Side-chain swaps in a minibinder for peroxisome assembly protein 12

The target is peroxisome assembly protein 12 from Diploscapter pachys.

Target sequence: MGNTILKKNALWTPPPAPHKLLSEAEVLSLDTYKCPLCLKRRVNDTVLSVSGYVFCFNCIDTHVKRYNACPVTGLASNNQQLIRLYIQ

Starting binder: QAFFFKSEEAEWKFIQKAEEQIVPILKKRNSRRVRRNIRKLIRYLRRQGSPAALHFARVLEREL

Computed backbone of the complex, before any changes:
Amino acid sequence: MGNTILKKNALWTPPPAPHKLLSEAEVLSLDTYKCPLCLKRRVNDTVLSVSGYVFCFNCIDTHVKRYNACPVTGLASNNQQLIRLYIQ
Amino acid sequence: QAFFFKSEEAEWKFIQKAEEQIVPILKKRNSRRVRRNIRKLIRYLRRQGSPAALHFARVLEREL
Repeated sequence: MGNTILKKNALWTPPPAPHKLLSEAEVLSLDTYKCPLCLKRRVNDTVLSVSGYVFCFNCIDTHVKRYNACPVTGLASNNQQLIRLYIQ
Repeated sequence: QAFFFKSEEAEWKFIQKAEEQIVPILKKRNSRRVRRNIRKLIRYLRRQGSPAALHFARVLEREL
């Protein structure tokens, strides 16, 4: 058979660790106007529906595209679950 | 994906915090687009059906 299945190209890399970046305590103590990811006043308020938390749009969009998880709860997430609360 | 946490106690704590973040936004922004988007979140919460999710949905409805 001429088709070589290159098992070396499925190079072992560990699966990505779950990306829950914040502890429960850090989230619960966060000032209500701040983004949990950048820790600054939110810009373009956006809710991630699977957790109900509000982030900057760019912060959460970048995070879920990269990690496919909520940074607060660790629940599987994607950018289809973003709900914008700002006017463009 | 389900709106679930490791325990009911954790779910209530996180939802209470989420409510504290979102309610001031809704009081400040009352556009038709924002209300439409919040109705999407309410529908999602109702599908999850947990007591905490249903409570959050009721809080959001009061702000519309």

All structures and binding effects here are model predictions, and experiments might show something different.

(1) The first variant combines the binder swaps F14Q+I22G+I38A. On helix 1, F14 rests on target Y53 and I22 on target V47, V54 and L85; on helix 2, I38 also meets L85. If these swaps are made, the target is predicted to find the binder a far looser partner. No reliable pose emerges, plausibly because so much nonpolar surface disappears. The starting design remains the parent.

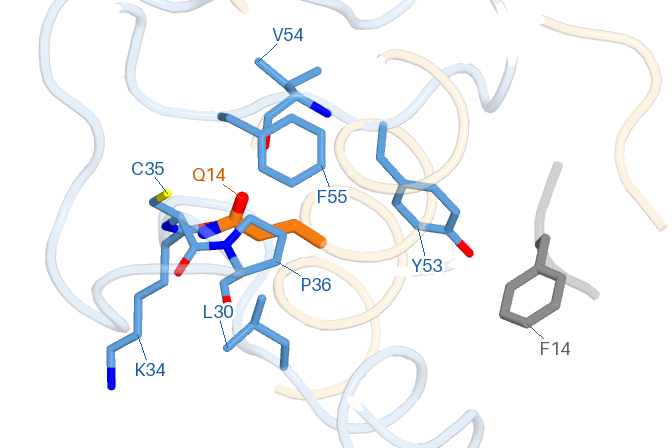
F14Q is overlaid on the parent's pose, with the old side chain gray, the new one orange, and target residues including Y53 and V54 blue. The close-ups each come from a single predicted structure, whose polar contacts are dashed; a bond that most other predictions lack is treated as absent in the text.

(2) K17R+Q21M+I25D alters helix 1. K17 hydrogen-bonds to the target backbone at L28 and L30, Q21 does so at V54, and I25 lies against target D45 and L85. What the trio produces is far weaker predicted binding. The binder cannot be placed with confidence; an aspartate facing target D45 may be repelled.

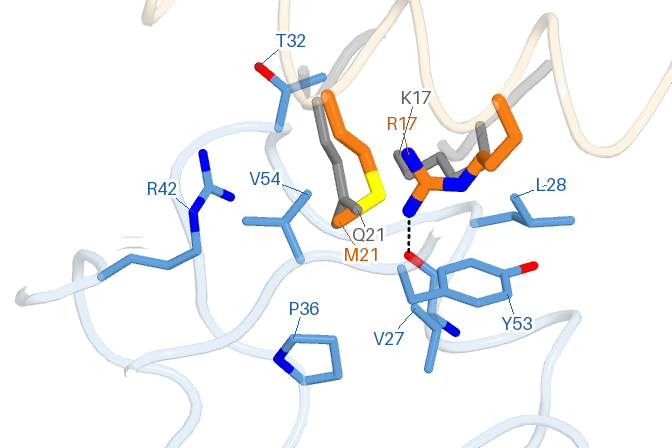
K17R and Q21M appear with target L28, T32, Y53 and V54.

(3) I22Y+I25V enlarges one isoleucine and trims another, both touching target L85. When the pair is introduced, the modelled complex is much weaker. With no dependable structure, crowding by the tyrosine and lost packing at the valine are only guesses.

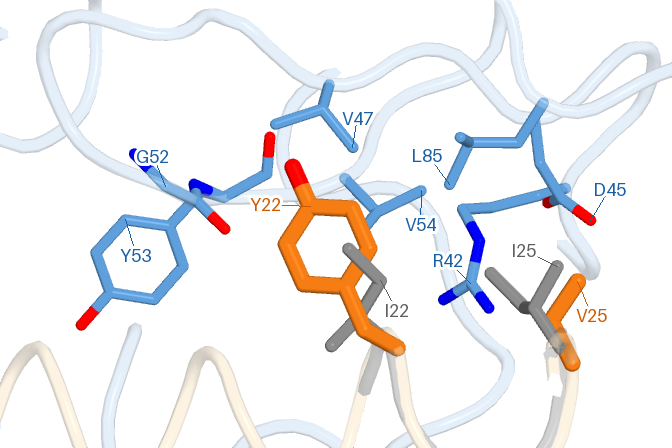
I22Y and I25V are laid onto the parent's pose near target V47, V54 and L85.

(4) N37Q+K40D changes helix 2, where N37 hydrogen-bonds to the backbone of target R84 and K40 grazes target I83. When these enter the parent, predicted binding is greatly weakened. The pose is uncertain, but backbone hydrogen bonds demand precise geometry, which the longer glutamine may miss.

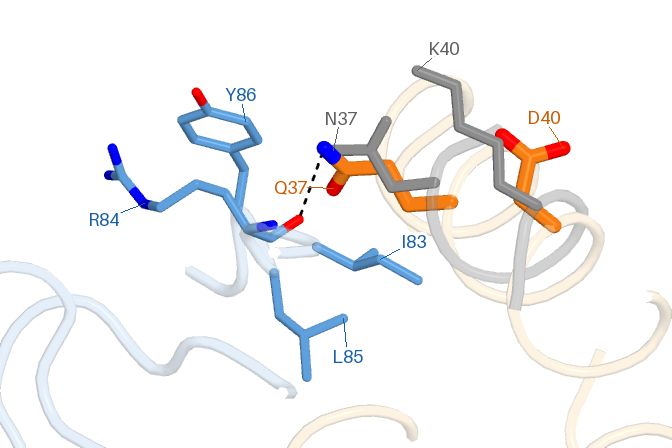
N37Q and K40D are shown beside target I83, R84 and L85.

(5) F4M+K13N+I25Y replaces a loop residue brushing target L75, a lysine resting on target L28, and the isoleucine over target D45 and L85. Expected affinity after these swaps: sharply reduced. No convincing complex forms. Tyrosine could be too bulky here, though either companion might contribute.

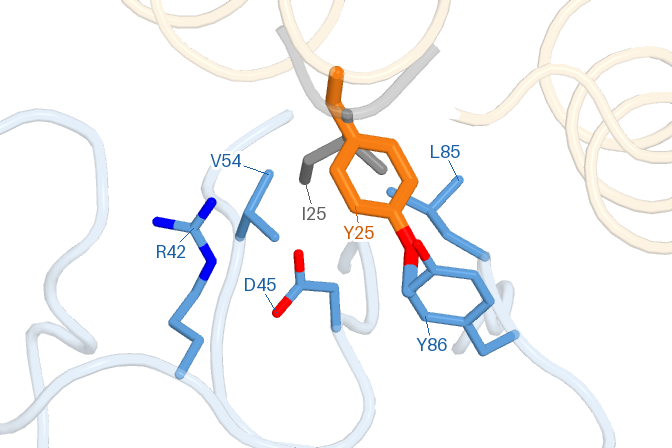
I25Y is drawn with target D45, V54 and L85.

(6) The binder now receives F5Y+Q21M+I22V. Loop residue F5 skims target S51, Q21 lies on target T32 and V54, and I22 meets target V47, V54 and L85. The predicted outcome for binding is a large improvement, and this becomes the parent. Y5 reaches target T73, while V22 keeps only light contact. M21 gives up a backbone hydrogen bond but spreads across target T32, P36, Y53 and V54. Flexible, nonpolar methionine plausibly suits that largely hydrophobic patch, although its effect is not isolated.

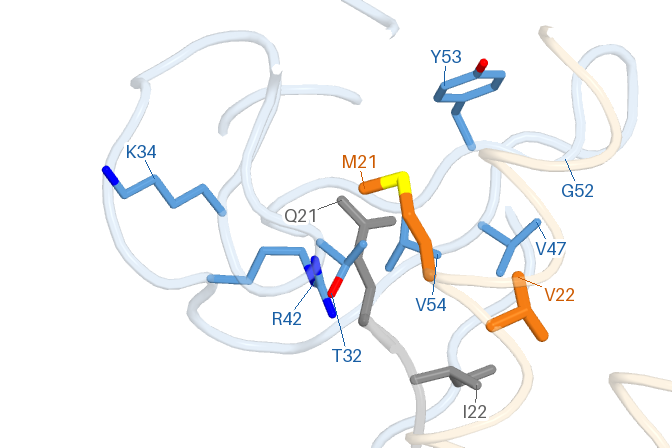
Q21M and I22V appear among target T32, V47, Y53 and V54.

(7) In F14E+K40A, the outgoing phenylalanine nestles among target E24, V27, Y53 and V72, while the lysine hardly reaches target I83. If both are swapped, the target is expected to find a much looser partner. No trustworthy pose results. A negative charge probably fares badly in a greasy pocket bordered by target E24.

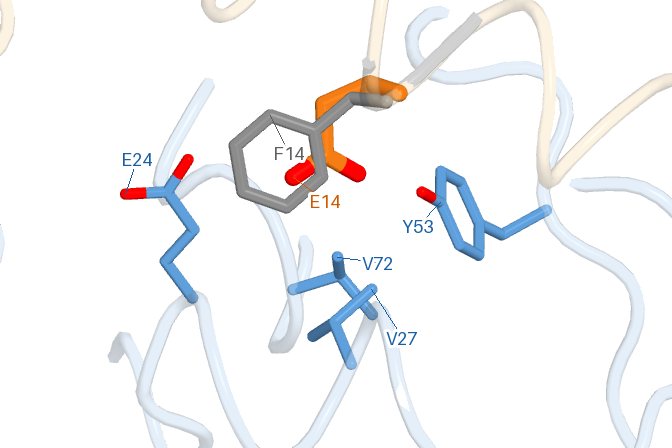
F14E is overlaid on the parent's pose with target E24, V27, Y53 and V72.

(8) W12M+F14Y changes that same phenylalanine and a helix 1 tryptophan with no lasting target contact. What this produces is tighter predicted binding, and both swaps are carried forward. Y14 keeps the same neighbors, and M12 stays off the interface. An aromatic ring seems to suit the pocket, but the contacts do not explain the gain.

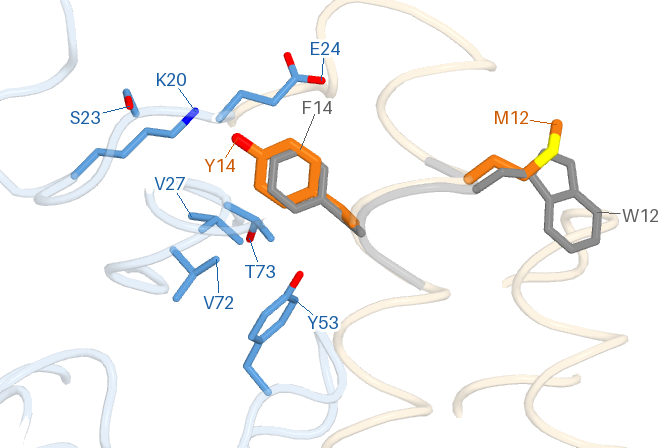
F14Y and W12M are shown with target E24, V27, Y53 and T73.

(9) I15M+I38V involves I15, which has no regular target partner, and I38, which leans on target L85. When they are introduced, the modelled complex is about as tight as before, and the parent stays. V38 draws back from L85, suggesting that close packing there is dispensable, or offset by new contacts such as binder R29 with target Y86.

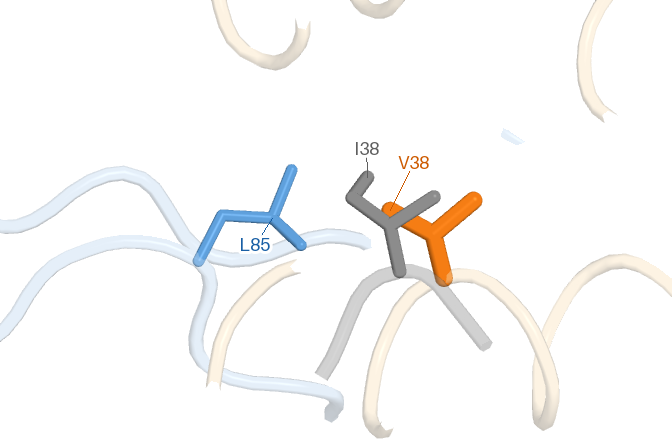
I38V is drawn beside target L85.

(10) A2K+I25M+R29K replaces an unengaged loop alanine, the isoleucine on target D45, V54 and L85, and a loop arginine salt-bridged to that D45. With these in the parent, computed binding is greatly weakened. M25 and K29 both reach target Y86, but the bridge vanishes and binder Y14 loses its packing against target Y53. Those losses together may outweigh the gains.

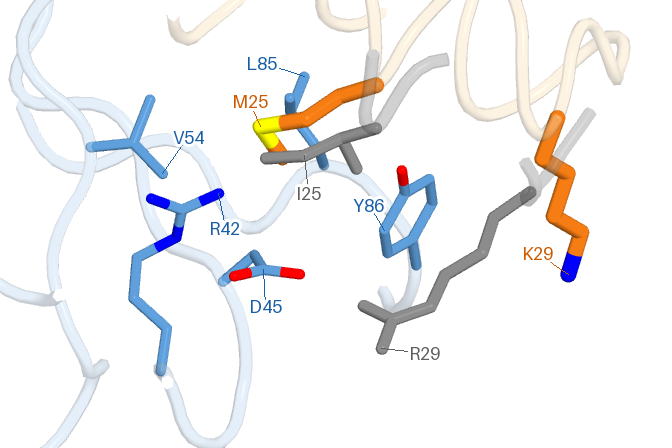
I25M and R29K appear with target D45, L85 and Y86.

(11) K17L+I38F swaps the lysine bonded to the target's L28 and L30 backbone and the isoleucine beside target L85. Predicted affinity afterward: much reduced. L17 still touches target L28 and Y53, but its side chain cannot donate hydrogen bonds, a likely cost. The bulky F38 stays on target L85 while binder V34 loses that contact, so it may share the blame.

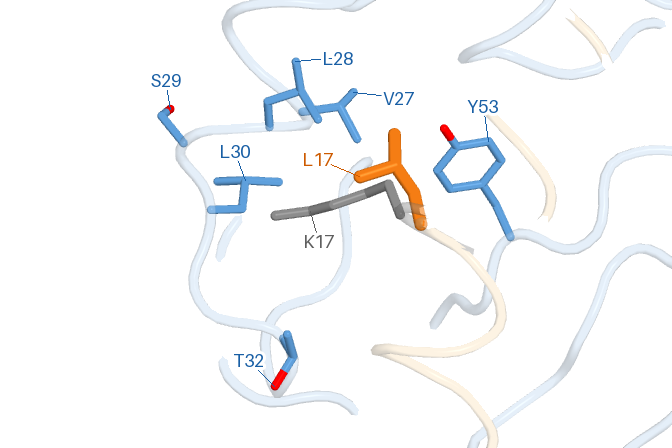
K17L is shown with target L28, L30 and Y53.

(12) Another change is made: Y5L+I25A. Y5 lies against target T73, and I25 covers target D45, V54 and L85. The computed outcome for binding is a steep decline. The binder finds no clear placement, perhaps because both smaller side chains leave gaps.

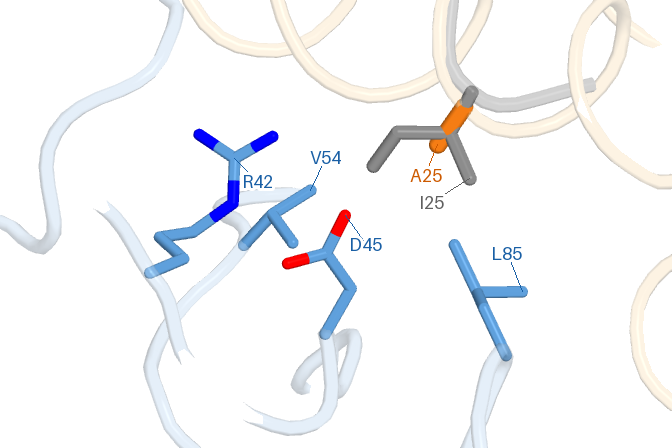
I25A is drawn with target D45, V54 and L85.

(13) A10Q+E20R alters helix 1, where A10 makes no consistent contact and E20 brushes target T32. If these are built in, the target is predicted to find a tighter partner, and the variant becomes the parent. Q10 hydrogen-bonds to target E24, while R20 remains peripheral. Binder R29 trades its salt bridge for a hydrogen bond and packing with target Y86. Pairing glutamine's amide with a carboxylate may explain the gain, though the charge reversal could also help.

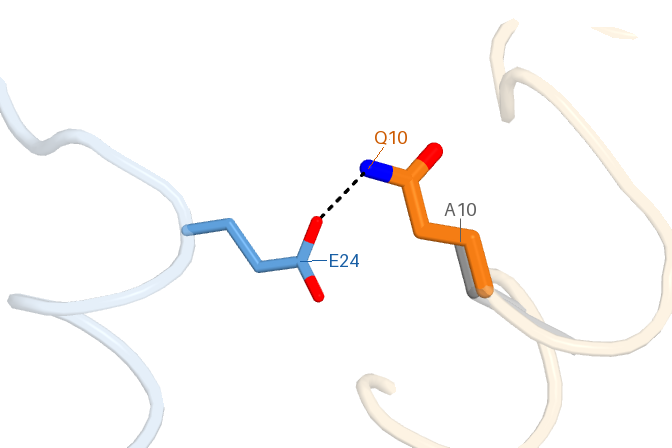
A10Q appears beside target E24.

(14) In Y5H+A18F+N37M, Y5 starts on target T73 and L75, helix 1's A18 on target G52 and Y53, and N37 bonded to the target backbone at R84 and L85. What the swaps produce is far weaker predicted binding. No credible pose remains. Phenylalanine may not fit where alanine does, and methionine cannot replace the amide's hydrogen bonds.

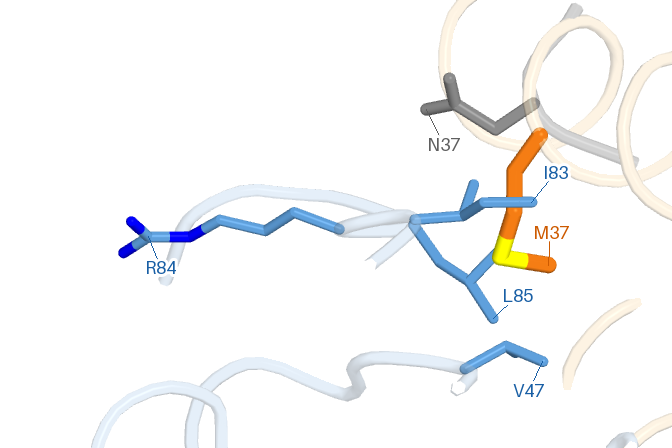
N37M is laid onto the parent's pose near target I83, R84 and L85.

(15) R20S+N37I removes that same asparagine and the arginine grazing target T32. When the pair is introduced, the modelled complex is much weaker. S20 still grazes T32, and I37 keeps the packing against target I83 and L85 but loses the backbone hydrogen bonds. This suggests that the site needs polar bonding as well as shape.

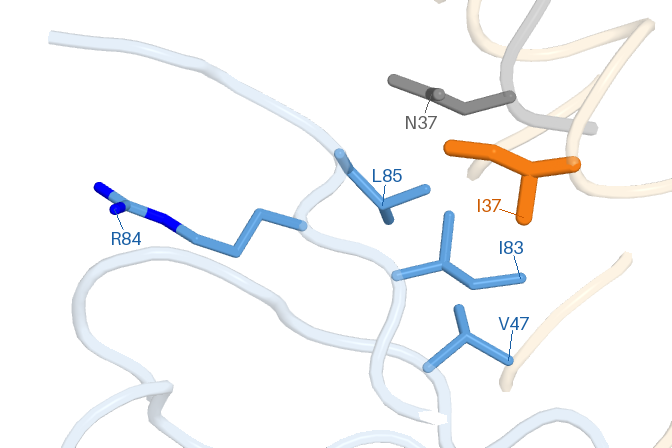
N37I is shown with target I83, R84 and L85.

(16) Q1M+Q10E+Y14E changes the binder's tip, lightly touching target L75 and A76, along with Q10 and Y14, which both contact target E24. When these go into the parent, predicted binding is severely weakened. The binder adopts a different pose, with E10 disengaged and E14 just reaching target I83 and R84. Repulsion from E24 and the missing ring are likely causes.

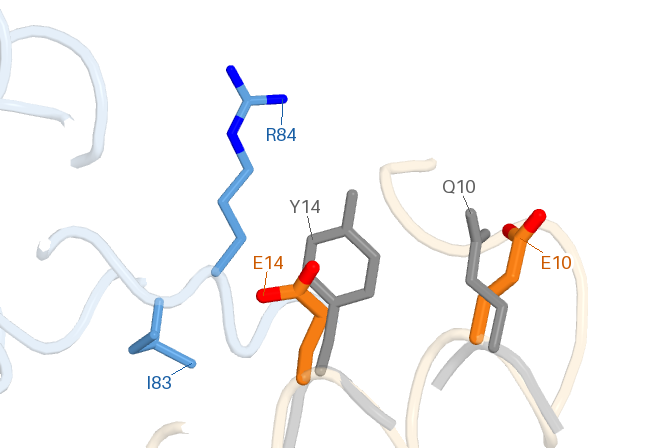
Y14E and Q10E appear with target I83 and R84, the parent overlaid on the new pose.

(17) K17R+I25Q replaces the lysine holding the target's L28 and L30 backbone and the isoleucine over target V54 and L85. Expected affinity after the swaps: greatly reduced. In a shifted pose, R17 bonds to the backbone of target G52 and Q25 to target Y86, while binder Q10 releases target E24. Keeping the positive charge is apparently not enough to preserve lysine's contacts here.

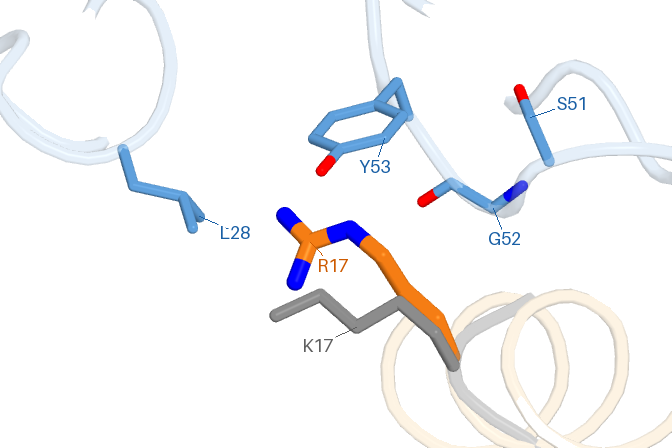
K17R is drawn with target L28, G52 and Y53, the parent overlaid on the new pose.

(18) Helix 2 receives R33Y+I38V. R33 only skims target L85, Y86 and I87, and I38 now just brushes L85. The predicted outcome for binding is essentially no change, so the parent is kept. Y33 settles against target R84, L85 and I87 and bonds to the R84 backbone, but binder N37 loses its own bond there. The effects may cancel.

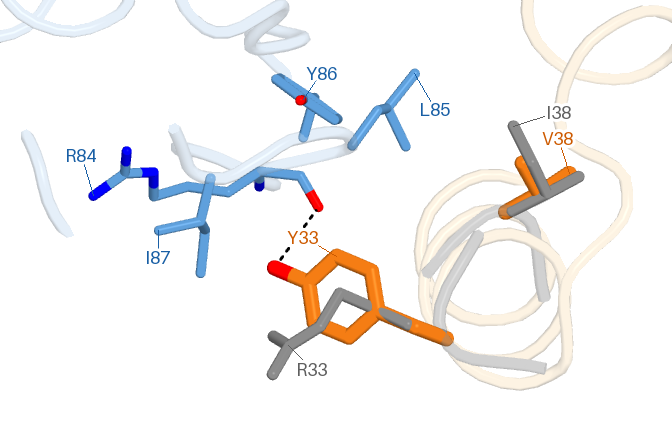
R33Y and I38V are shown with target R84, L85, Y86 and I87.

(19) A18R+L41F enlarges the alanine against target G52 and Y53 and the helix 2 leucine against target V47 and S49. If both are made, the target is expected to find a looser partner. R18 forms a salt bridge with target E24 and F41 extends to target G52 and I83, but the pose shifts and binder Q10 loses its hydrogen bond. The extra bulk probably displaces a better fit.

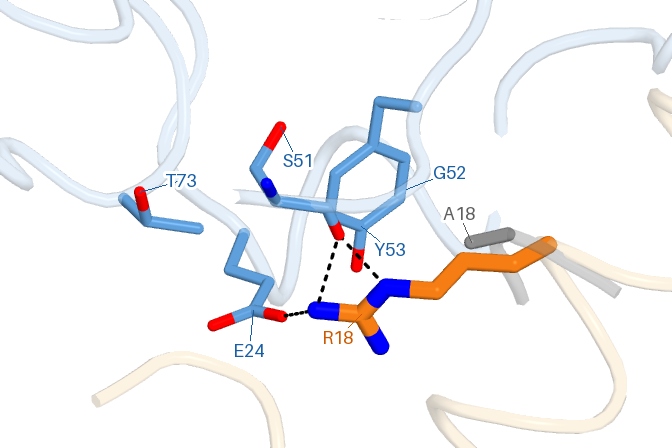
A18R appears with target E24, S51, G52 and Y53.

The best design overall is variant 13, which carries F5Y+A10Q+W12M+F14Y+E20R+Q21M+I22V and is predicted to bind far better than the start.

Final binder: QAFFYKSEEQEMKYIQKAERMVVPILKKRNSRRVRRNIRKLIRYLRRQGSPAALHFARVLEREL

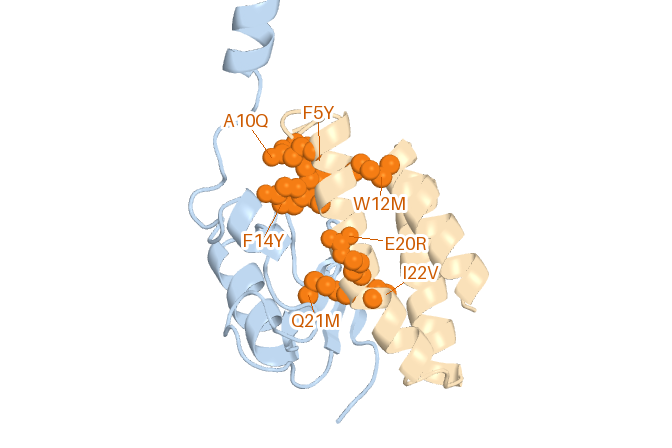
The final complex shows the target in pale blue and the binder in pale orange, with side chains that differ from the start as orange spheres.

The predictions favor a largely nonpolar helix 1 face over target Y53 and V54: an aromatic ring at binder position 14, a small residue at 18, methionine at 21 and isoleucine at 25. Every variant replacing I25 fares far worse, though always alongside other swaps. Binder Y5 extends the interface to target T73 and L75, while binder L41 and Y44 cover target V47, S49 and V50.

Around that core, the models favor well-placed hydrogen-bond donors: binder K17 for the target backbone at L28 and L30, binder N37 for the backbone at R84 and L85, and binder Q10 for target E24. Binder positions 15, 33 and 38 tolerate some change. The predictions argue against acidic residues facing target E24 or D45, nonpolar replacements for K17 or N37, and added bulk at position 18, even when it brings new contacts.